# A nanobody against a helix and a strand edge

How can one binder suit a surface that mixes acidic side chains, hydrophobic patches and exposed backbone? That is the problem posed by this site on an ATP-binding protein from Actinomycetes, where a helix lies beside a β-strand. All the structures here are predictions, and every verdict on binding is inferred from them without any measurement.

Target sequence: MEVKIGVTDSSRELVISSAQTPDEVEKLVTTALSQGSDQPGLLSLTDEKGRRFLVQTAKIAYVEIGIADSRRVGFGIGSDAATGAS

Starting nanobody (VHH): QVQLVESGGGSVQAGGSLRLSCAASGVTSNILNMGWFRQAPGKQREFVAAILIRDDGTYYADSVKGRFTITRDNAKNTMYLQMDSLKPEDTAVYYCNAFVLTYSRKFKPYWGQGTQVTVSS

A model of the two together, with the target as the first chain:
């Protein structure tokens, strides 16, 4: 399942492969955007390989969770952006 | 589309108080949270406070805890930031922010244009 993060002032899109369900990730993103962590203003997600991605919430243009996607749509565009960001 | 308009900024002496308002208009039924960020000249925009619409849970940056209070008025789709015991380091442009869940599982932020707060020593 893929999570896509658009970053302001960039045409790049972060694409994160998650082993969690869409509902689990939605809860994590909602919690992070509500600043319930010890690092307010940051969204932290971990991919299937254990890599952490930290994004300032002030820099987020959008977060999309596995809706518009087959994983294949993100391959040509989103994967290039995620490669640049991870 | 959500539109956010801040008001209530101004100049005060250190130790003084201000109350910021953020009015939301447009399609507001899917707002998940509202909050405040601030940006001083030459610095990155930083988180100040947020309120979850579902349960009115509030969150604050450590630098403002105990001095700032975020509240909201559902009837008017308006959020407030009461700022007490203001310090010169609170001087910044304050931006209202809201996150909206559009289409299933897409989160999108909206920003106001900002209101200036200046605290003189």
């Amino acid at each position: 399942m893929e999570v896509k993060i658009g970053v302001t002032d960039s045409s790049r899109e972060l694409v994160i492969s998650s082993a969690q369900t869409p509902d689990e990730v939605e809860k994590l993103v909602t919690t992070a955007l509500s600043q319930g962590s010890d690092q307010p203003g940051l969204l932290s997600l971990t991919d299937e390989k254990g890599r952490r991605f930290l994004v300032q919430t002030a820099k987020i243009a959008y977060v999309e969770i596995g809706i518009a996607d087959s994983r294949r749509v993100g391959f040509g565009i989103g994967s290039d952006a995620a490669t640049g960001a991870s | 589309q959500v539109q956010l308009v801040e008001s209530g900024g101004g100049s005060v002496q250190a130790g003084g108080s201000l109350r910021l308002s953020c009015a939301a208009s447009g399609v507001t039924s899917n707002i998940l949270n509202m909050g405040w960020f601030r940006q001083a000249p030459g610095k990155q925009r930083e988180f100040v406070a947020a309120i979850l619409i579902r349960d009115d849970g509030t969150y604050y940056a450590d630098s403002v805890k105990g001095r700032f209070t975020i509240t909201r008025d559902n009837a008017k789709n308006t959020m407030y930031l009461q700022m007490d015991s203001l310090k010169p380091e609170d001087t910044a442009v304050y931006y209202c922010n809201a996150f909206v869940l559009t289409y299933s599982r897409k989160f999108k932020p909206y920003w106001g244009q900002g209101t200036q707060v200046t605290v003189s020593s």

Residues are numbered sequentially along each chain, without an antibody numbering scheme. Each step mutates the nanobody and is compared with the best design so far.

## The CDR3 loop

Q: How does S104D, in CDR3, fare?

A: It is disfavored by the calculation. The binder's S104 has no steady contact with the target, yet with aspartate the complex cannot be placed reliably. No lost contact explains this, though a negative charge may be unwelcome near the target's acidic D23 and E26.

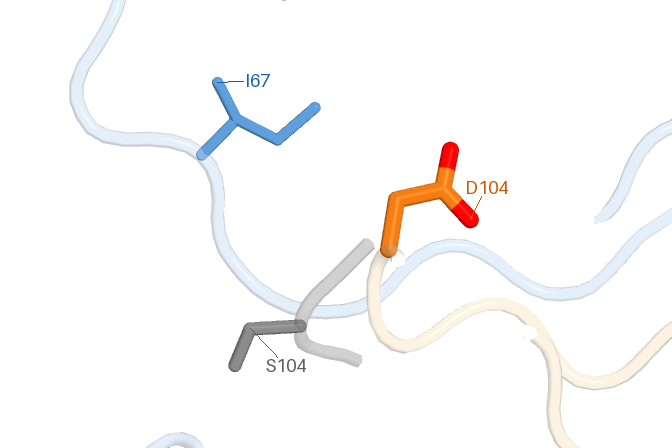
S104D near the target's I67, with the old side chain gray, the new one orange and target residues blue. The close-ups each come from a single predicted structure, whose polar contacts are dashed; a bond that most other predictions lack is treated as absent in the text.

Q: What happens next door, with R105K?

A: The calculation disfavors it. The binder's R105 forms salt bridges with the target's D23 and E26, rests against P22 and I65, and makes a backbone hydrogen bond with I65. Lysine keeps the charge but yields no dependable pose, suggesting that arginine's reach and broad guanidinium group also matter.

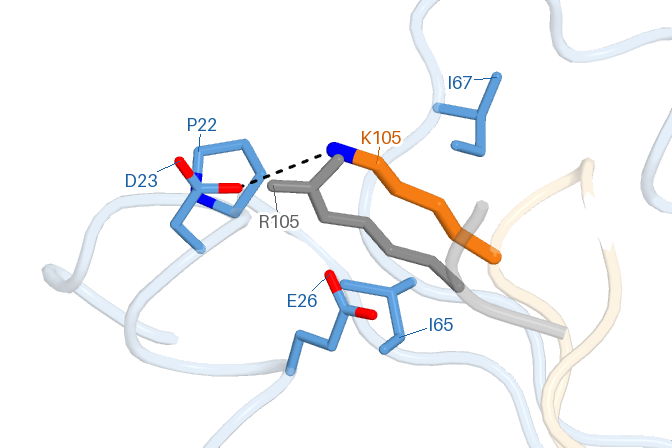
R105K with the target's P22, D23, E26, I65 and I67.

Q: What does F99I, earlier in CDR3, do?

A: This mutation is disfavored. The binder's F99 lies against the target's L33, whereas the isoleucine variant has no clear placement. Isoleucine is hydrophobic too, but its shorter, branched side chain may not fill the space that the ring does.

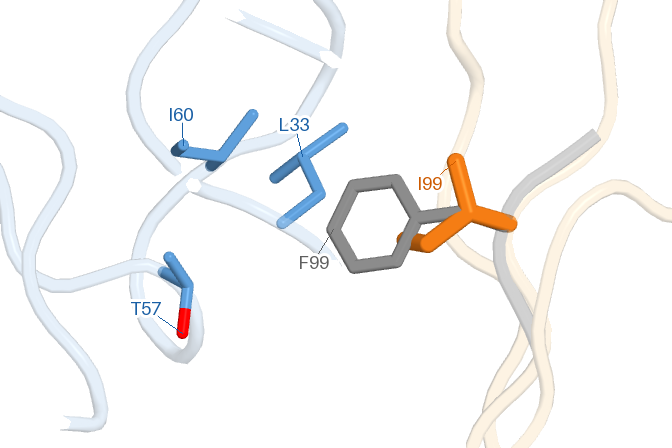
F99I, laid onto the earlier design's pose, with the target's L33, T57 and I60.

Q: How does R105L compare?

A: Leucine is disfavored by the calculation, and the pose becomes uncertain. It could in principle cover the target's P22 and I65, but it cannot replace arginine's salt bridges with D23 and E26.

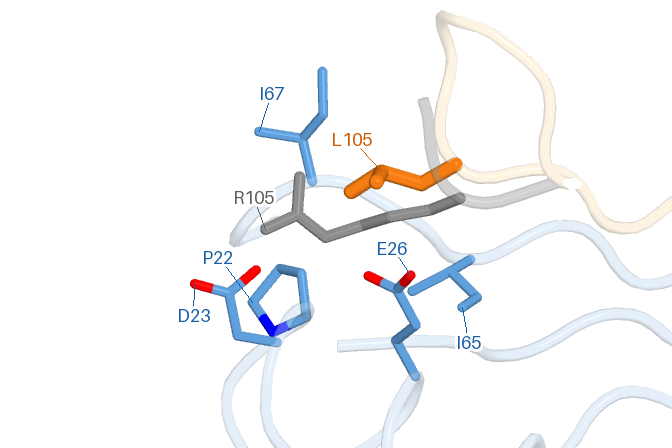
R105L with the target's P22, D23, E26, I65 and I67.

Q: And R105T?

A: The calculation disfavors threonine, finding no reliable binding arrangement. Its hydroxyl can form hydrogen bonds, but the side chain is uncharged and probably too short to span the target's D23 and E26 as arginine does.

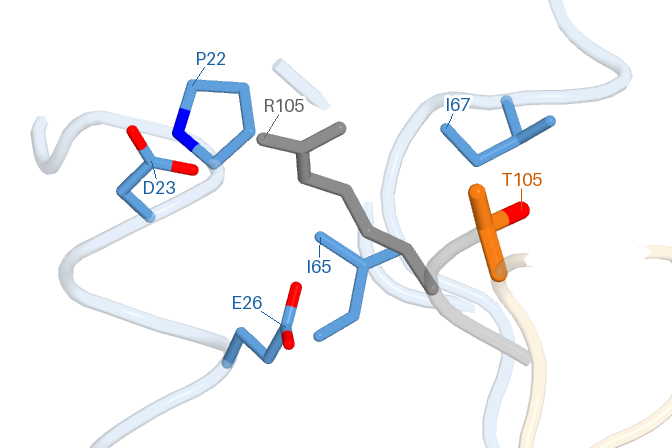
R105T, laid onto the earlier design's pose, with the target's P22, D23, E26, I65 and I67.

Q: What comes of F99N?

A: It is strongly disfavored. The ring that meets the target's L33 becomes a small polar amide, and no trustworthy pose emerges. Since isoleucine costs less, this position seems to need both hydrophobicity and phenylalanine's size or shape.

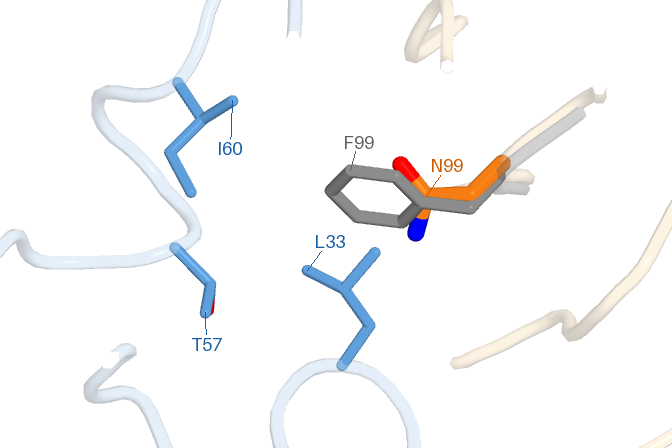
F99N, laid onto the earlier design's pose, with the target's L33, T57 and I60.

Q: How is R105F judged?

A: It is disfavored by the calculation, with the binder's position left unresolved. Phenylalanine is large and flat at its tip, like arginine, but presumably that is no substitute for a charged hydrogen-bond donor beside the target's D23 and E26.

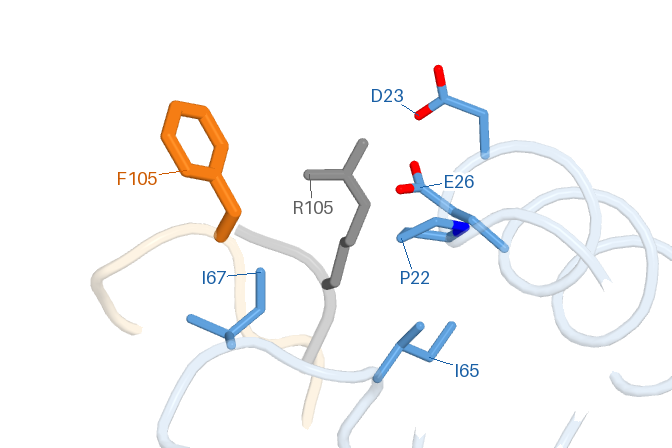
R105F, laid onto the earlier design's pose, with the target's P22, D23, E26, I65 and I67.

Q: What about R105E?

A: The charge reversal is disfavored, and the starting nanobody remains the best design so far. The prediction settles on no firm pose. A carboxylate in place of arginine would be expected to repel the target's D23 and E26.

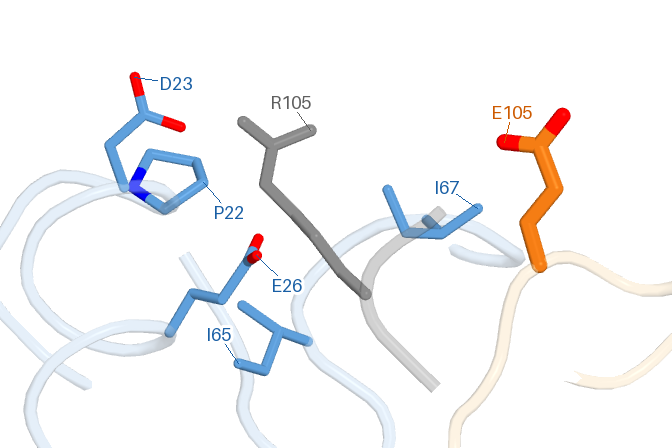
R105E, laid onto the earlier design's pose, with the target's P22, D23, E26, I65 and I67.

## CDR1 and the helix

Q: How does L32V, in CDR1, fare?

A: It is strongly favored by the calculation and is carried forward. The binder's L32 has no lasting target contact, while valine sits against T30 on the target's helix. The binder's N33 also gains a hydrogen bond to the target's S34, and framework residues F37 and F47 pick up the target's T57 and G41, respectively. The binder's P109 gives up its contact with the target's I60. These scattered changes suggest that the smaller side chain lets the whole nanobody seat more closely.

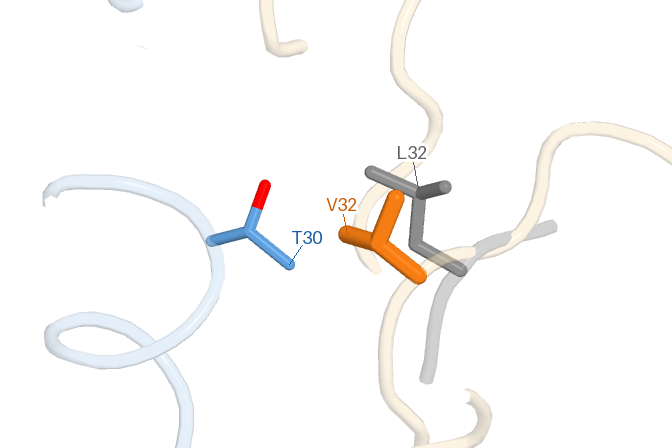
L32V with the target's T30.

## CDR3 between helix and strand

Q: With V32 in place, what does L101P do?

A: The calculation strongly disfavors it. The binder's L101 leans on the target's E26, and proline keeps no steady contact. The binder's L52 and F107 also lose the target's T30, and its Y59 loses the target's S34, although its N33 now rests on that serine. Proline restricts the backbone, so a distorted CDR3 may account for the wider losses.

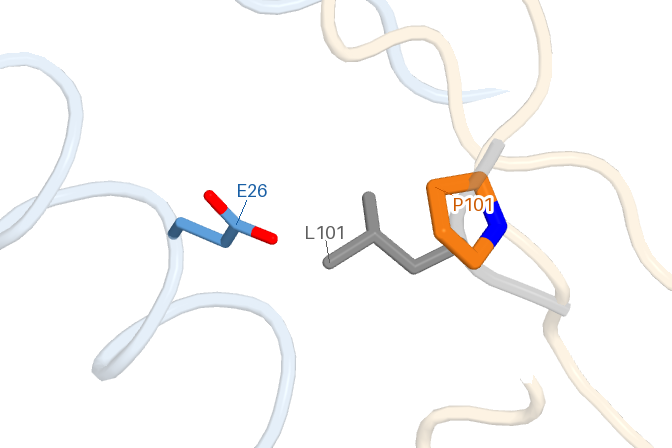
L101P with the target's E26.

Q: How does P109K, late in CDR3, turn out?

A: This step is strongly disfavored. The binder's P109 rests on the target's A61. Lysine instead hydrogen-bonds to the backbone of the target's A58 and I60, and pairs its own backbone with A61. But the nanobody shifts: although its V32 reaches the target's L33, it loses the contacts with the target's S34, T57 and G41 that came with L32V. The new hydrogen bonds apparently do not repay that displacement.

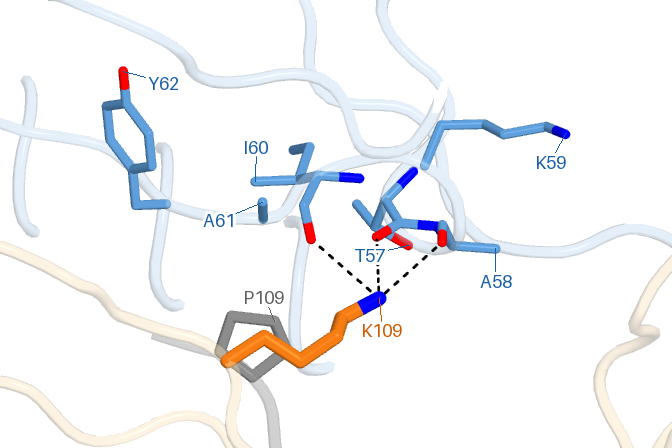
P109K with the target's T57, A58, K59, I60, A61 and Y62.

Q: What is the effect of F107V?

A: Valine is strongly disfavored by the calculation. The binder's F107 nestles between the target's helix (E26, V29, T30, L33) and strand (V63, I65), with a backbone hydrogen bond to V63. The variant has no reliable pose, probably because valine is too small to bridge this largely hydrophobic groove.

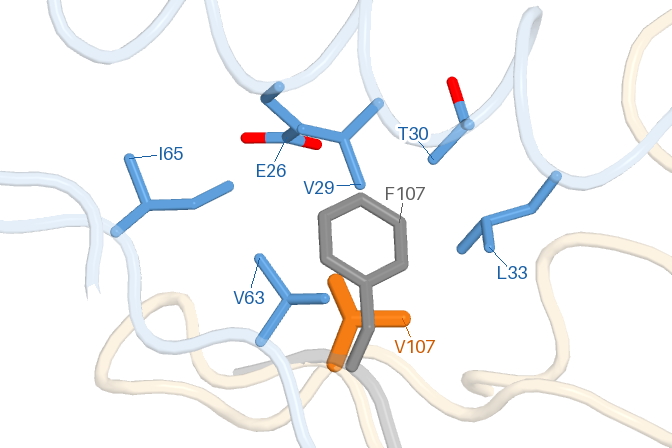
F107V with the target's E26, V29, T30, L33, V63 and I65.

Q: How does L101R compare?

A: The calculation disfavors it. Arginine preserves leucine's packing against the target's E26 and adds a salt bridge to it, but the binder's F107 loses touch with the target's L33. The ion pair may add little where the binder's R105 already engages E26, while disturbing a valuable hydrophobic contact.

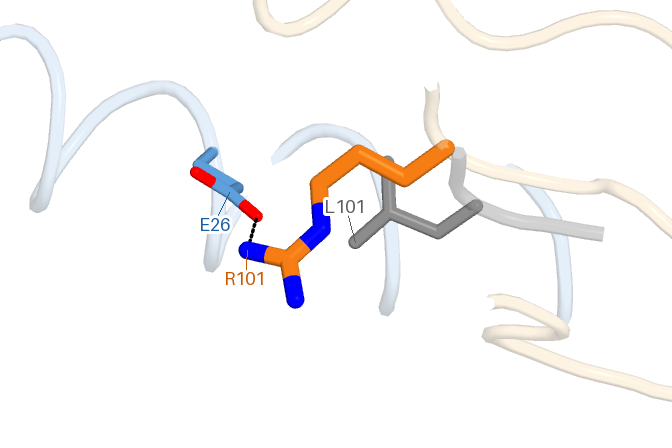
L101R with the target's E26.

Q: What follows from F107Y?

A: It is strongly disfavored. Tyrosine adds only a hydroxyl to the ring that lies among the target's V29, L33, V63 and I65, yet the complex can no longer be placed with confidence. Taken with valine, this suggests a close-fitting site that needs the ring but has no room or partner for a polar tip.

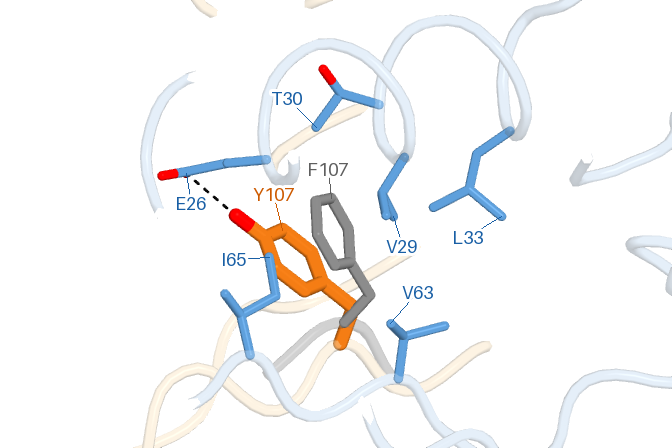
F107Y with the target's E26, V29, T30, L33, V63 and I65.

Q: How does R105K fare now that the binder carries V32?

A: It is again disfavored by the calculation, but this time there is a pose to examine. Lysine keeps the salt bridge with the target's E26, along with the packing and backbone hydrogen bond at I65. It loses arginine's contacts with the target's D23 and P22, supporting the inference that charge alone is not enough.

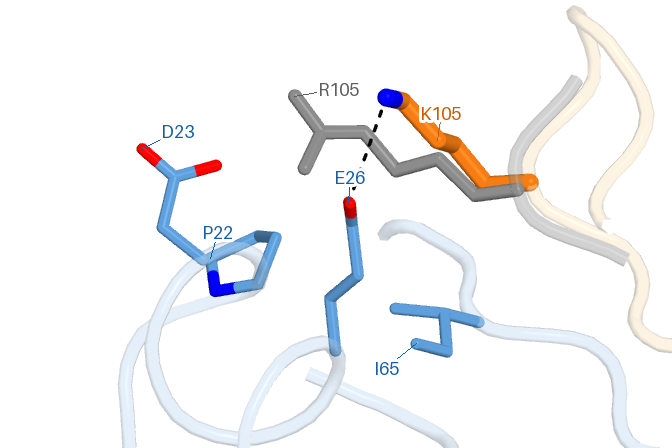
R105K with the target's P22, D23, E26 and I65.

Q: And R105P?

A: The calculation strongly disfavors proline and finds no dependable pose. Proline cannot form arginine's salt bridges, and it lacks a backbone NH, which may also spoil the pairing with the target's I65. The L32V variant stays the best design so far.

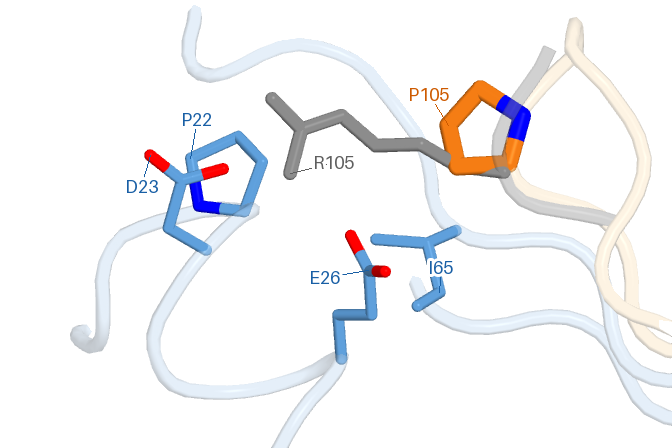
R105P with the target's P22, D23, E26 and I65.

## CDR2 and the helix

Q: What does L52D, in CDR2, do?

A: It is strongly favored by the calculation and is kept alongside V32. The binder's L52 presses against the target's T30 and S34, which aspartate only grazes. The binder's R54 now lies against T30, and its framework Q44 hydrogen-bonds to the target's K59, while its F99 loses the target's T57. Aspartate's own contacts do not explain the gain. Perhaps a smaller, polar residue suits this hydroxyl-bearing part of the helix and lets R54 approach.

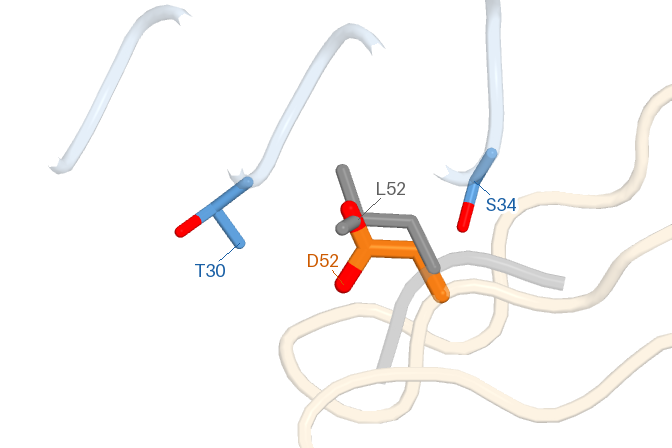
L52D with the target's T30 and S34.

Q: How does the neighboring I51T fare?

A: It is disfavored and is not kept. Isoleucine and threonine alike only brush the target's S34, so the contacts offer no explanation. Isoleucine may instead support CDR2 from within the nanobody.

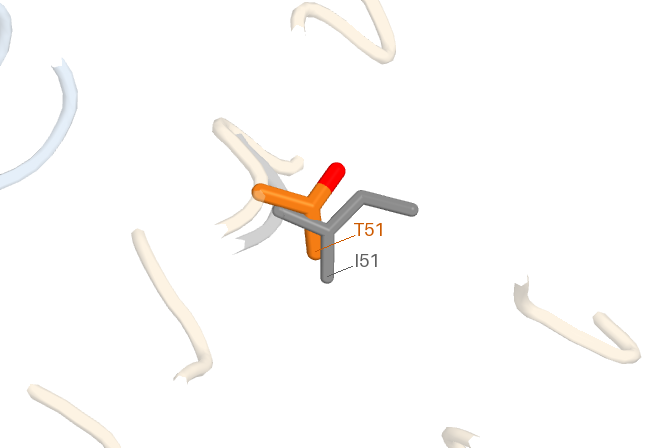
I51T, with no target residue close enough to be drawn.

## The whole interface

The best design overall carries L32V and L52D. The calculation strongly favors it over the starting nanobody and predicts its interface with confidence.

Final sequence: QVQLVESGGGSVQAGGSLRLSCAASGVTSNIVNMGWFRQAPGKQREFVAAIDIRDDGTYYADSVKGRFTITRDNAKNTMYLQMDSLKPEDTAVYYCNAFVLTYSRKFKPYWGQGTQVTVSS

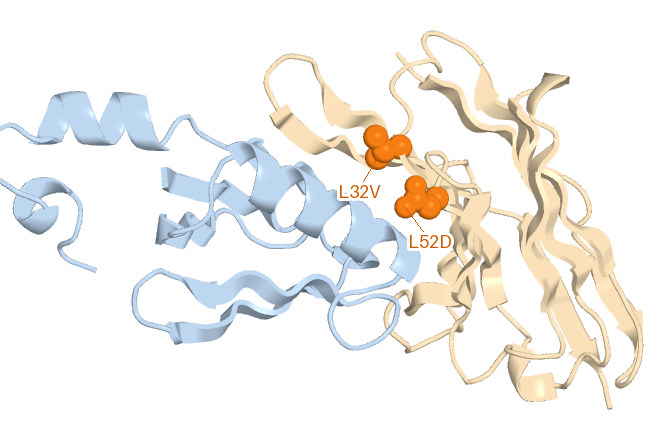
The whole final complex, with the target pale blue, the binder pale orange and the side chains that differ from the start as orange spheres.

The predictions favor a CDR3 that pairs its backbone with the target's strand while its side chains reach the helix. Binder position 107 calls for phenylalanine in the groove around the target's V29, L33 and V63. Position 105 calls for arginine, spanning the target's D23 and E26. Phenylalanine at 99, leucine at 101 and proline at 109 are each preferred to the replacements tried.

Along the helix, the predictions favor small side chains: valine at binder position 32 and aspartate at 52, with isoleucine retained at 51. In the final model the binder's N33 and R54 hydrogen-bond to the target's S34 and T31, respectively, and its framework F37, R45 and W111 gather around the target's A58, though none of these positions is tested by mutation.

The changes to avoid, by the same predictions, are an acid at binder position 104 or 105, proline at 101 or 105, a smaller residue at 99 or 107, and a hydroxyl on the ring at 107. An added salt bridge or hydrogen bond, as at 101 or 109, is not favored when it comes at the cost of the surrounding fit.